Designing an antibody Fv against an Asp23/Gls24 family protein

How can an antibody cover greasy side chains while satisfying the polar backbone beside them? This site on a bacterial Asp23/Gls24 family envelope stress response protein demands both, combining a strand, a helical patch and a loop tyrosine. Structures and outcomes here are computed, so every verdict on binding is a prediction, not a measurement.

Target: MQKEESRTDLGTISIHKNVIASVASLAACEIDGVKRIGGDFKTGLLEFVGKKAYFAIKVQIDKNEEVNVDIPLVIKYGYNIPEVANKVQENVRRALEKMTDVLIKDINISVQGIEKA

Starting design: VH: EVQLQESGPSLVKPSQTLSLTCSVTGDSITSDVWSWIRKFPGNKLEYMGYIDFSGGTYYHPSLKSRISITRDTSKNQYYLQLNSVTTEDTATYYCASYFDGVWGAGTTVTVSS VL: DIVLTQSPATLSVTPGDSVSLSCRASQSINNVLHWYQQKSHESPRLLIKYASQSGSGIPSRFSGSGSGTDFTLSINSVETEDFGMYFCQQIFTESLTFGGGTKLEIK

Folding the sequences together gives this model.
Amino acid sequence: MQKEESRTDLGTISIHKNVIASVASLAACEIDGVKRIGGDFKTGLLEFVGKKAYFAIKVQIDKNEEVNVDIPLVIKYGYNIPEVANKVQENVRRALEKMTDVLIKDINISVQGIEKA
Amino acid sequence: EVQLQESGPSLVKPSQTLSLTCSVTGDSITSDVWSWIRKFPGNKLEYMGYIDFSGGTYYHPSLKSRISITRDTSKNQYYLQLNSVTTEDTATYYCASYFDGVWGAGTTVTVSS
Amino acid sequence: DIVLTQSPATLSVTPGDSVSLSCRASQSINNVLHWYQQKSHESPRLLIKYASQSGSGIPSRFSGSGSGTDFTLSINSVETEDFGMYFCQQIFTESLTFGGGTKLEIK
């Protein structure tokens, strides 16, 4: 969970991170081959991930106000992993770039599992 | 607990067909994706191919003209057939589950005249 | 095919030492890399999946890290039962490949 406790400029940054994560989650799930956002049993919270998937997405804003997004995926078996990862990156970048106050640096895809569809 | 056991000949003559069987216990053959992998002298591993839940197959391109992987769900077994073998096919052959990462003990096959 | 280069080829250590084994991919494979251990006369055993997730029943002294092209298997305080071969494997592409292996041996 990505939280900021300060309510000045940091409060605004916290709201931005949650919106970024939510947009990234929706965009990632639009791609065929993505089973879910988040991890397997080792990350411990399939029910948690199922309810608010964007909690698994890590958003970091660096000193230059550039955004890095780490998206953990469970991919459906039978899909081309490089192709799914590329499509997720492209769709997430496209969705985030519509937000005029966001400068996207990196969108990193990690695979947390491959499961039967 | 899933267990896999390879069986077949230990010696095959060049130009013949190598045929191996993997017997699976502790899980249904239709519940996983099942692989054939071989280890050459010198400890080099090569992924040969798999058969999936629906019986669909993947074969490594270097072997595609010579390899066949099939299964018999009633016997809970799957099979490797490698045609036109040469001495370069001498290796230890393993069957393995894709999702569980469990391997058989391996069977050494020598291709020699 | 994606080439996985493991180094060193052989690592000689004393029980109790902590060690790191390297696997480098010829192109990015994100984190889609597994580590296997194979002791003499035994089947390969899955140690680490997806670069950093522990396999079933694997002692906590084994850990994995890395993404992209550079990956590390770490063994904290090597035990006598750990000697053997270690292989990395990528499953990022359908043409699955293995590294050449690292032999961990007693000094």
């Amino acid at each position: 969970m990505q939280k900021e406790e300060s309510r000045t400029d940091l409060g605004t940054i916290s709201i931005h991170k949650n919106v970024i994560a939510s947009v990234a989650s929706l965009a990632a799930c639009e791609i065929d081959g993505v089973k879910r956002i988040g991890g397997d049993f080792k990350t411990g919270l399939l029910e948690f991930v199922g309810k608010k998937a964007y909690f698994a997405i890590k958003v970091q804003i660096d000193k230059n106000e550039e955004v890095n997004v780490d998206i953990p995926l469970v991919i459906k078996y039978g899909y081309n992993i490089p192709e799914v990862a590329n499509k997720v990156q492209e769709n997430v970048r496209r969705a985030l770039e519509k937000m005029t106050d966001v400068l996207i640096k990196d969108i990193n895809i990690s695979v947390q599992g491959i499961e039967k569809a | 607990e899933v267990q896999l056991q390879e069986s077949g000949p230990s010696l095959v003559k060049p130009s013949q067909t190598l045929s191996l069987t993997c017997s699976v216990t502790g899980d249904s053959i239709t519940s996983d994706v099942w692989s054939w992998i071989r280890k050459f002298p010198g400890n080099k591993l090569e992924y040969m191919g798999y058969i999936d839940f629906s019986g669909g197959t993947y074969y490594h391109p270097s072997l595609k003209s010579r390899i066949s992987i099939t299964r018999d769900t009633s016997k809970n077994q799957y099979y490797l057939q490698l045609n036109s073998v040469t001495t370069e096919d001498t290796a230890t052959y393993y069957c393995a589950s894709y999702f569980d990462g469990v391997w058989g003990a391996g069977t050494t096959v020598t291709v020699s005249s | 095919d994606i080439v996985l280069t493991q180094s060193p080829a052989t690592l000689s250590v004393t029980p109790g030492d902590s060690v790191s084994l390297s696997c480098r991919a010829s192109q990015s494979i994100n984190n889609v890399l597994h580590w296997y251990q194979q002791k003499s006369h035994e089947s390969p055993r899955l140690l680490i999946k997806y670069a950093s997730q522990s396999g079933s029943g694997i002692p906590s002294r084994f850990s994995g890290s890395g993404s992209g092209t550079d990956f590390t298997l770490s063994i904290n305080s090597v035990e006598t039962e750990d000697f053997g071969m270690y292989f990395c494997q990528q499953i990022f592409t359908e043409s699955l490949t293995f590294g050449g292996g690292t032999k961990l041996e007693i000094k």

Binder residues are marked HC (heavy chain) or LC (light chain), and unmarked residues are the target's. Numbering is sequential along each chain. Each mutant is built on and compared with the template, the best design so far.

1. LC N30 in CDR-L1 hydrogen-bonds to the I109 backbone, and LC I91 in CDR-L3 grazes I81 and I114. Is the effect of LC N30V/LC I91W on affinity positive, negative or null? Prediction: Negative. The mutant cannot be placed reliably. Tryptophan may be too bulky, but neither substitution is tested alone.

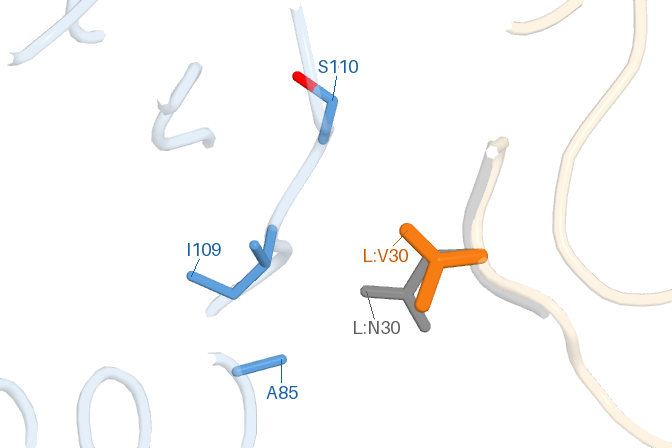
LC N30V near A85, I109 and S110, with the old side chain gray, the new one orange and target residues blue. The close-ups each come from a single predicted structure, whose polar contacts are dashed; the discussion ignores those that don't recur across predictions.

2. HC Y98 in CDR-H3 brushes I114, while LC Y50 in CDR-L2 lies along V111 to I114 and hydrogen-bonds to the I114 backbone. How does HC Y98F/LC Y50L compare with the template? Prediction: It falls short. No dependable pose emerges, perhaps because leucine offers the strand neither a flat ring nor a hydroxyl.

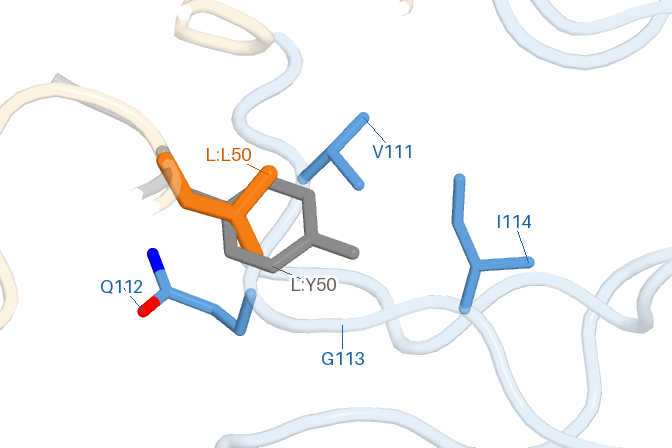
LC Y50L, overlaid on the template's pose, beside V111 to I114.

3. HC Y50 in CDR-H2 only skims Y77, as LC T93 does P82. Does HC Y50Q/LC T93L reduce affinity? Prediction: No, affinity seems to rise greatly, and this becomes the template. HC Q50 hydrogen-bonds to Y77, LC L93 rests against P82, and HC F99 reaches E115. Two marginal contacts gain suitable partners, an amide for tyrosine and a hydrocarbon for proline, which probably explains the rise.

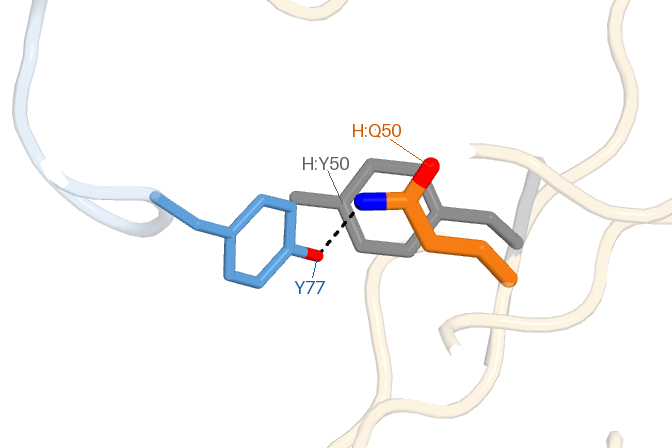
HC Y50Q beside Y77.

4. HC F99 in CDR-H3 covers Y77, I114 and E115. LC N31 sits against S110 and V111, bonding to the latter's backbone. Which way does HC F99Y/LC N31G move affinity? Prediction: Sharply down. The pose shifts, HC Y99 keeps only I114, and LC G31 hardly meets V111. Glycine removes an anchoring amide, and the added hydroxyl may fit poorly.

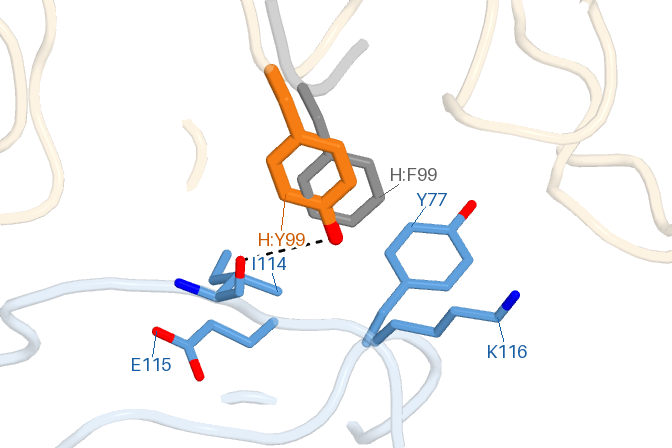
HC F99Y with Y77, I114, E115 and K116.

5. HC F53 in CDR-H2 leans on Y77 and K116, whereas HC Y58 has no lasting contact. How does HC F53N/HC Y58E measure up? Prediction: It falls far short. Its placement is uncertain. Asparagine probably cannot replace a ring against tyrosine and lysine's carbon chain, though the new charge could also matter.

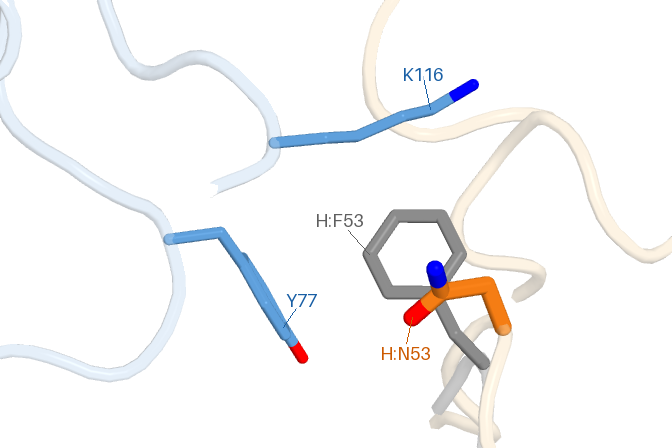
HC F53N near Y77 and K116.

6. LC Q53 hydrogen-bonds to both the side chain and backbone of Q112, and LC I91 lightly meets I81 and I114. Does LC Q53R/LC I91V weaken binding? Prediction: Yes, affinity seems to decrease. Arginine keeps the backbone bond and forms a salt bridge with D40, but loses the side-chain bond. LC V91 remains marginal. The charge pair may not repay the lost bond and smaller side chain.

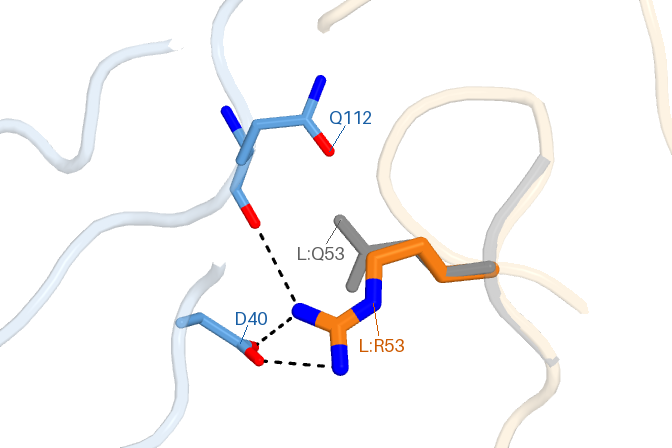
LC Q53R with D40 and Q112.

7. HC Y98 now rests on Y77, and LC N30 still bonds to the I109 backbone. Is the effect of HC Y98F/LC N30H positive, negative or null? Prediction: Strongly negative. Both new residues preserve those interactions, so the contacts do not explain the drop.

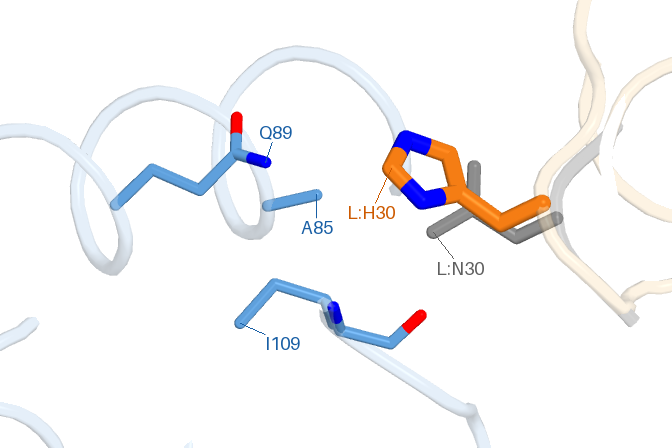
LC N30H near A85, Q89 and I109.

8. In CDR-L3, LC F92 covers the helical residues I81 and P82, while LC L96 makes no persistent contact. How does LC F92Y/LC L96P compare? Prediction: It outperforms the template and replaces it. Tyrosine covers the same pair, and proline stays off the target. LC N30 gains packing and a backbone bond at V111, and LC I91 settles against I114. LC N31 loses S110 and its V111 bond, and LC Y50 loses V111. The benefit may be indirect, through loop shape.

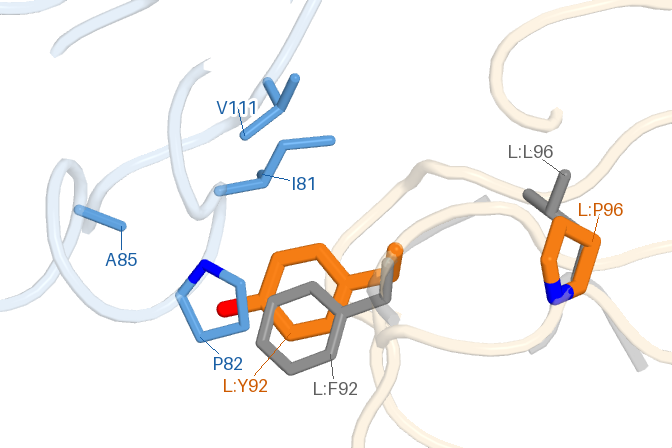
LC F92Y/LC L96P with I81, P82, A85 and V111.

9. HC F53 contacts Y77 and K116. LC N30 lies against S110 and V111 and bonds to the I109 and V111 backbones. Does HC F53Y/LC N30L reduce affinity? Prediction: No, affinity seems to increase, giving a new template. HC Y53 adds a bond to the A117 backbone, while LC L30 merely brushes A85, I109 and V111. The HC T30 backbone bonds to K116, HC F99 reaches K116, and LC N31 regains S110, though LC L93 loosens from P82. Both a better-held K116 loop and leucine's greasy surroundings could contribute.

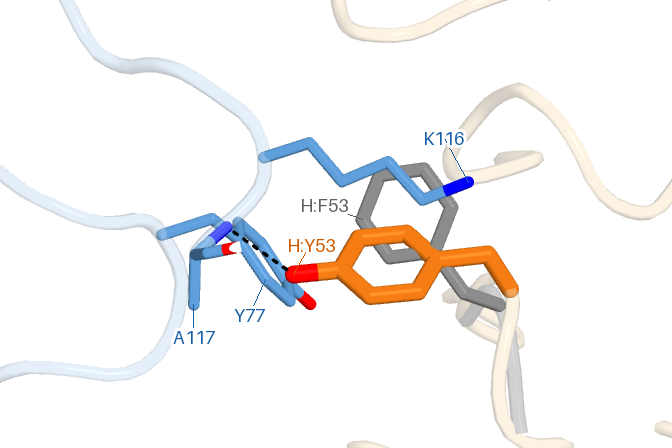
HC F53Y with Y77, K116 and A117.

10. HC Y53 touches Y77 and K116 and bonds to A117, while LC Y50 spans V111 to I114. What is the effect of HC Y53F/LC Y50D? Prediction: Strongly negative. No trustworthy pose results. Aspartate would likely put a short, charged group where a ring covered the strand.

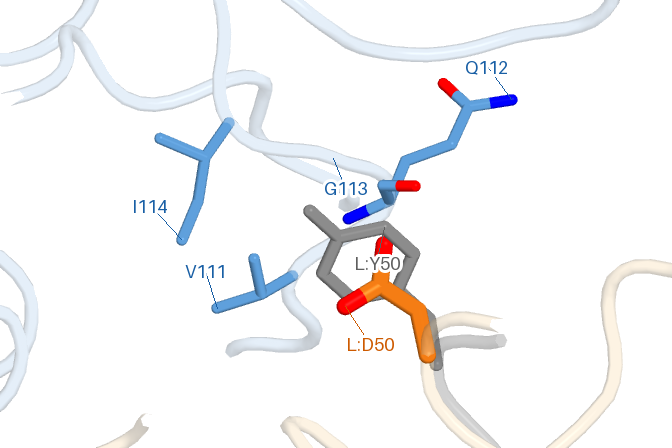
LC Y50D beside V111 to I114.

11. HC F99 contacts Y77 and I114 to K116, and LC Y50 holds the strand. How does HC F99D/LC Y50R fare against the template? Prediction: It falls far below. The model finds no convincing arrangement. Replacing two central rings with charges probably sacrifices packing and adds a cost for shedding water.

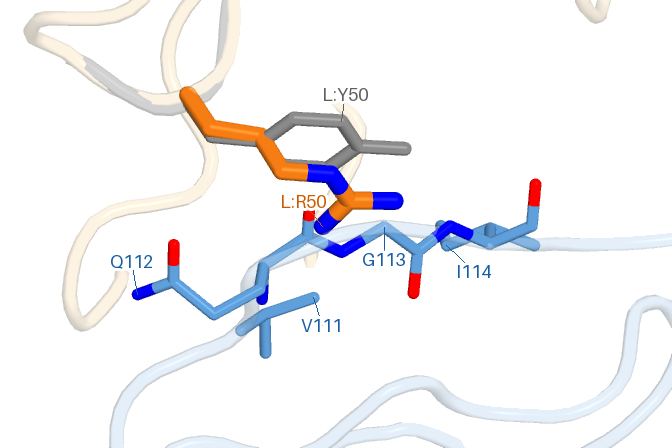
LC Y50R, overlaid on the template's pose, near V111 to I114.

12. LC V32 and LC Y50 both press against V111, with LC Y50 continuing to I114. Does LC V32Y/LC Y50R lower affinity? Prediction: Yes, it seems to drop steeply. The binding mode is unresolved. The strand again loses its aromatic partner, and tyrosine may crowd the space valine filled.

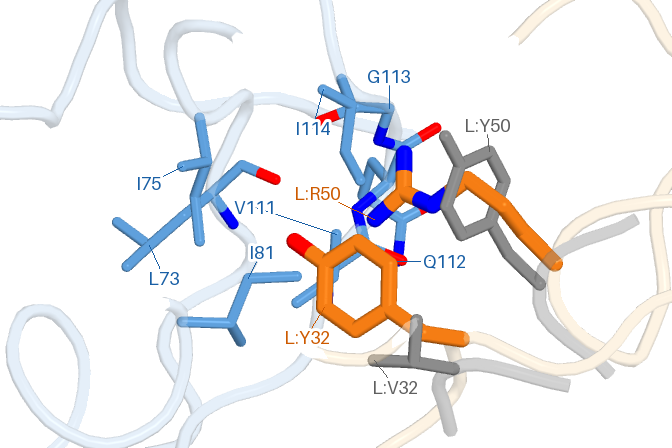
LC V32Y/LC Y50R, overlaid on the template's pose, near L73, I75, I81 and V111 to I114.

13. HC Y53 lies on Y77 and K116 and bonds to A117, and LC L93 grazes P82. Is the effect of HC Y53F/LC L93T positive, negative or null? Prediction: About null, so the template stays. Phenylalanine keeps Y77 and K116 without the A117 bond, and threonine leaves the target. HC T30 and HC F99 lose K116, and LC I91 loses I114. These contacts appear dispensable, suggesting that the ring at HC 53 matters more than its hydroxyl.

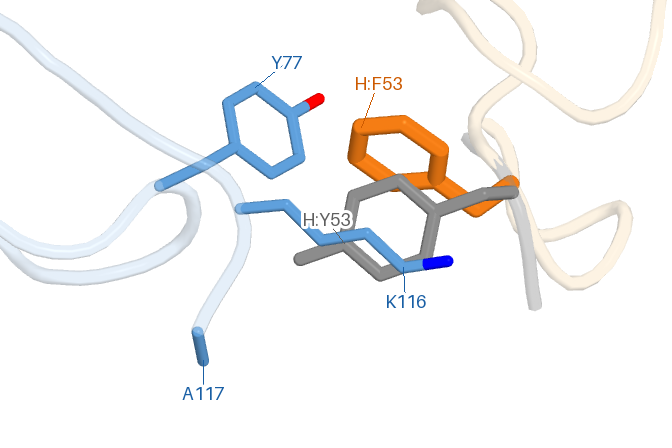
HC Y53F with Y77, K116 and A117.

14. LC L30 skims A85, I109 and V111, and LC L93 skims P82. How does LC L30S/LC L93T compare? Prediction: It falls far short. Serine bonds to the I109 backbone, and threonine has no stable contact. Since the previous mutant tolerates LC L93T, suspicion falls on serine, whose bond may not make up for leucine's nonpolar bulk.

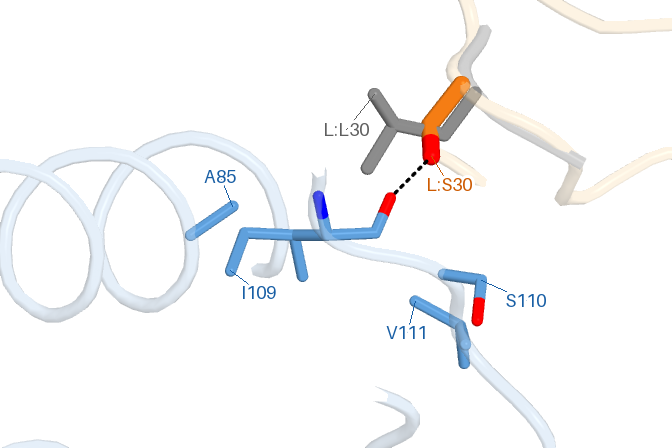
LC L30S near A85 and I109 to V111.

15. HC V33 in CDR-H1 abuts Y77, and LC Y92 covers I81 and P82. Does HC V33Y/LC Y92V reduce affinity? Prediction: Yes, it seems to fall sharply. Both keep their partners, though HC Y53 loses its A117 bond, which looked dispensable earlier. The contacts explain little, but crowding at Y77 or thinner coverage of the helix is possible.

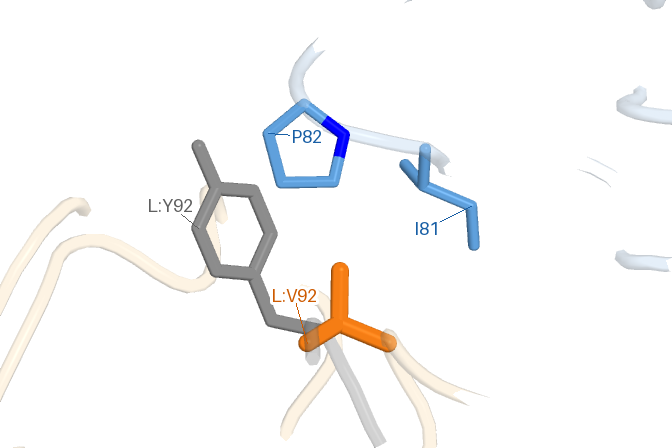
LC Y92V beside I81 and P82.

16. HC Q50 hydrogen-bonds to Y77, while HC Y53 contacts Y77, K116 and A117. Which way does HC Q50Y/HC Y53N move affinity? Prediction: Far down. HC Y50 only brushes Y77, and HC N53 disengages. The backbone bond to K116 passes from HC T30 to HC S31, and LC I91 loses I114. Stripping Y77 of both a polar partner and a ring is the likely cause.

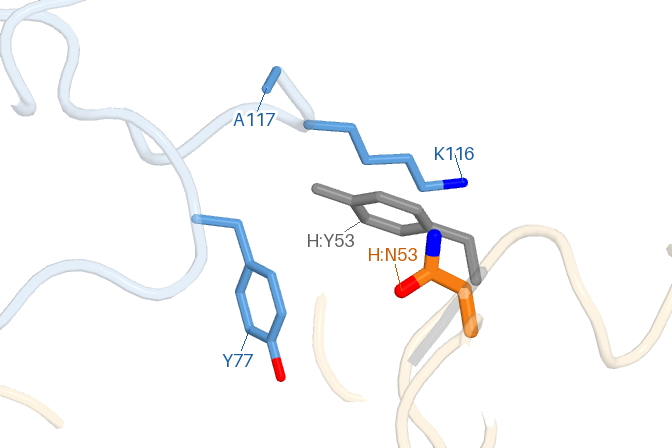
HC Y53N near Y77, K116 and A117.

The best design is mutant 9, carrying HC Y50Q/HC F53Y/LC N30L/LC F92Y/LC T93L/LC L96P. It is predicted to bind far better than the start, with a confidently modelled interface.

Final design: VH: EVQLQESGPSLVKPSQTLSLTCSVTGDSITSDVWSWIRKFPGNKLEYMGQIDYSGGTYYHPSLKSRISITRDTSKNQYYLQLNSVTTEDTATYYCASYFDGVWGAGTTVTVSS VL: DIVLTQSPATLSVTPGDSVSLSCRASQSILNVLHWYQQKSHESPRLLIKYASQSGSGIPSRFSGSGSGTDFTLSINSVETEDFGMYFCQQIYLESPTFGGGTKLEIK

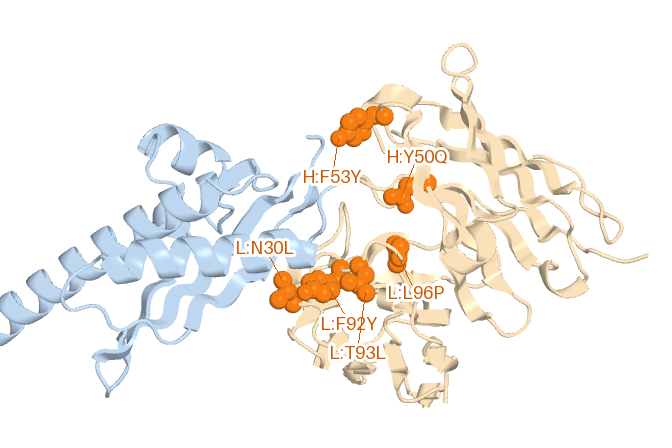
The final complex, with the target pale blue, the binder pale orange and side chains that differ from the start as orange spheres.

What does this target want? Substitutions came in pairs, so preferences at single positions are inferences. Around Y77, the predictions favor glutamine at HC 50, a ring at HC 53 and phenylalanine at HC 99, supported by HC V33, HC D52 and HC Y98. Along the strand, they favor tyrosine at LC 50, amides at LC 31 and LC 53 for backbone hydrogen bonds, and nonpolar LC L30, LC V32 and LC I91. Over I81 and P82, they favor a ring at LC 92, best as tyrosine accompanied by LC P96.

They disfavor replacing the interface rings with charged or small residues, and enlarging LC V32, HC V33 or LC I91 to aromatics. An extra hydrogen bond or salt bridge does not guarantee better predicted binding, especially when nonpolar coverage is given up.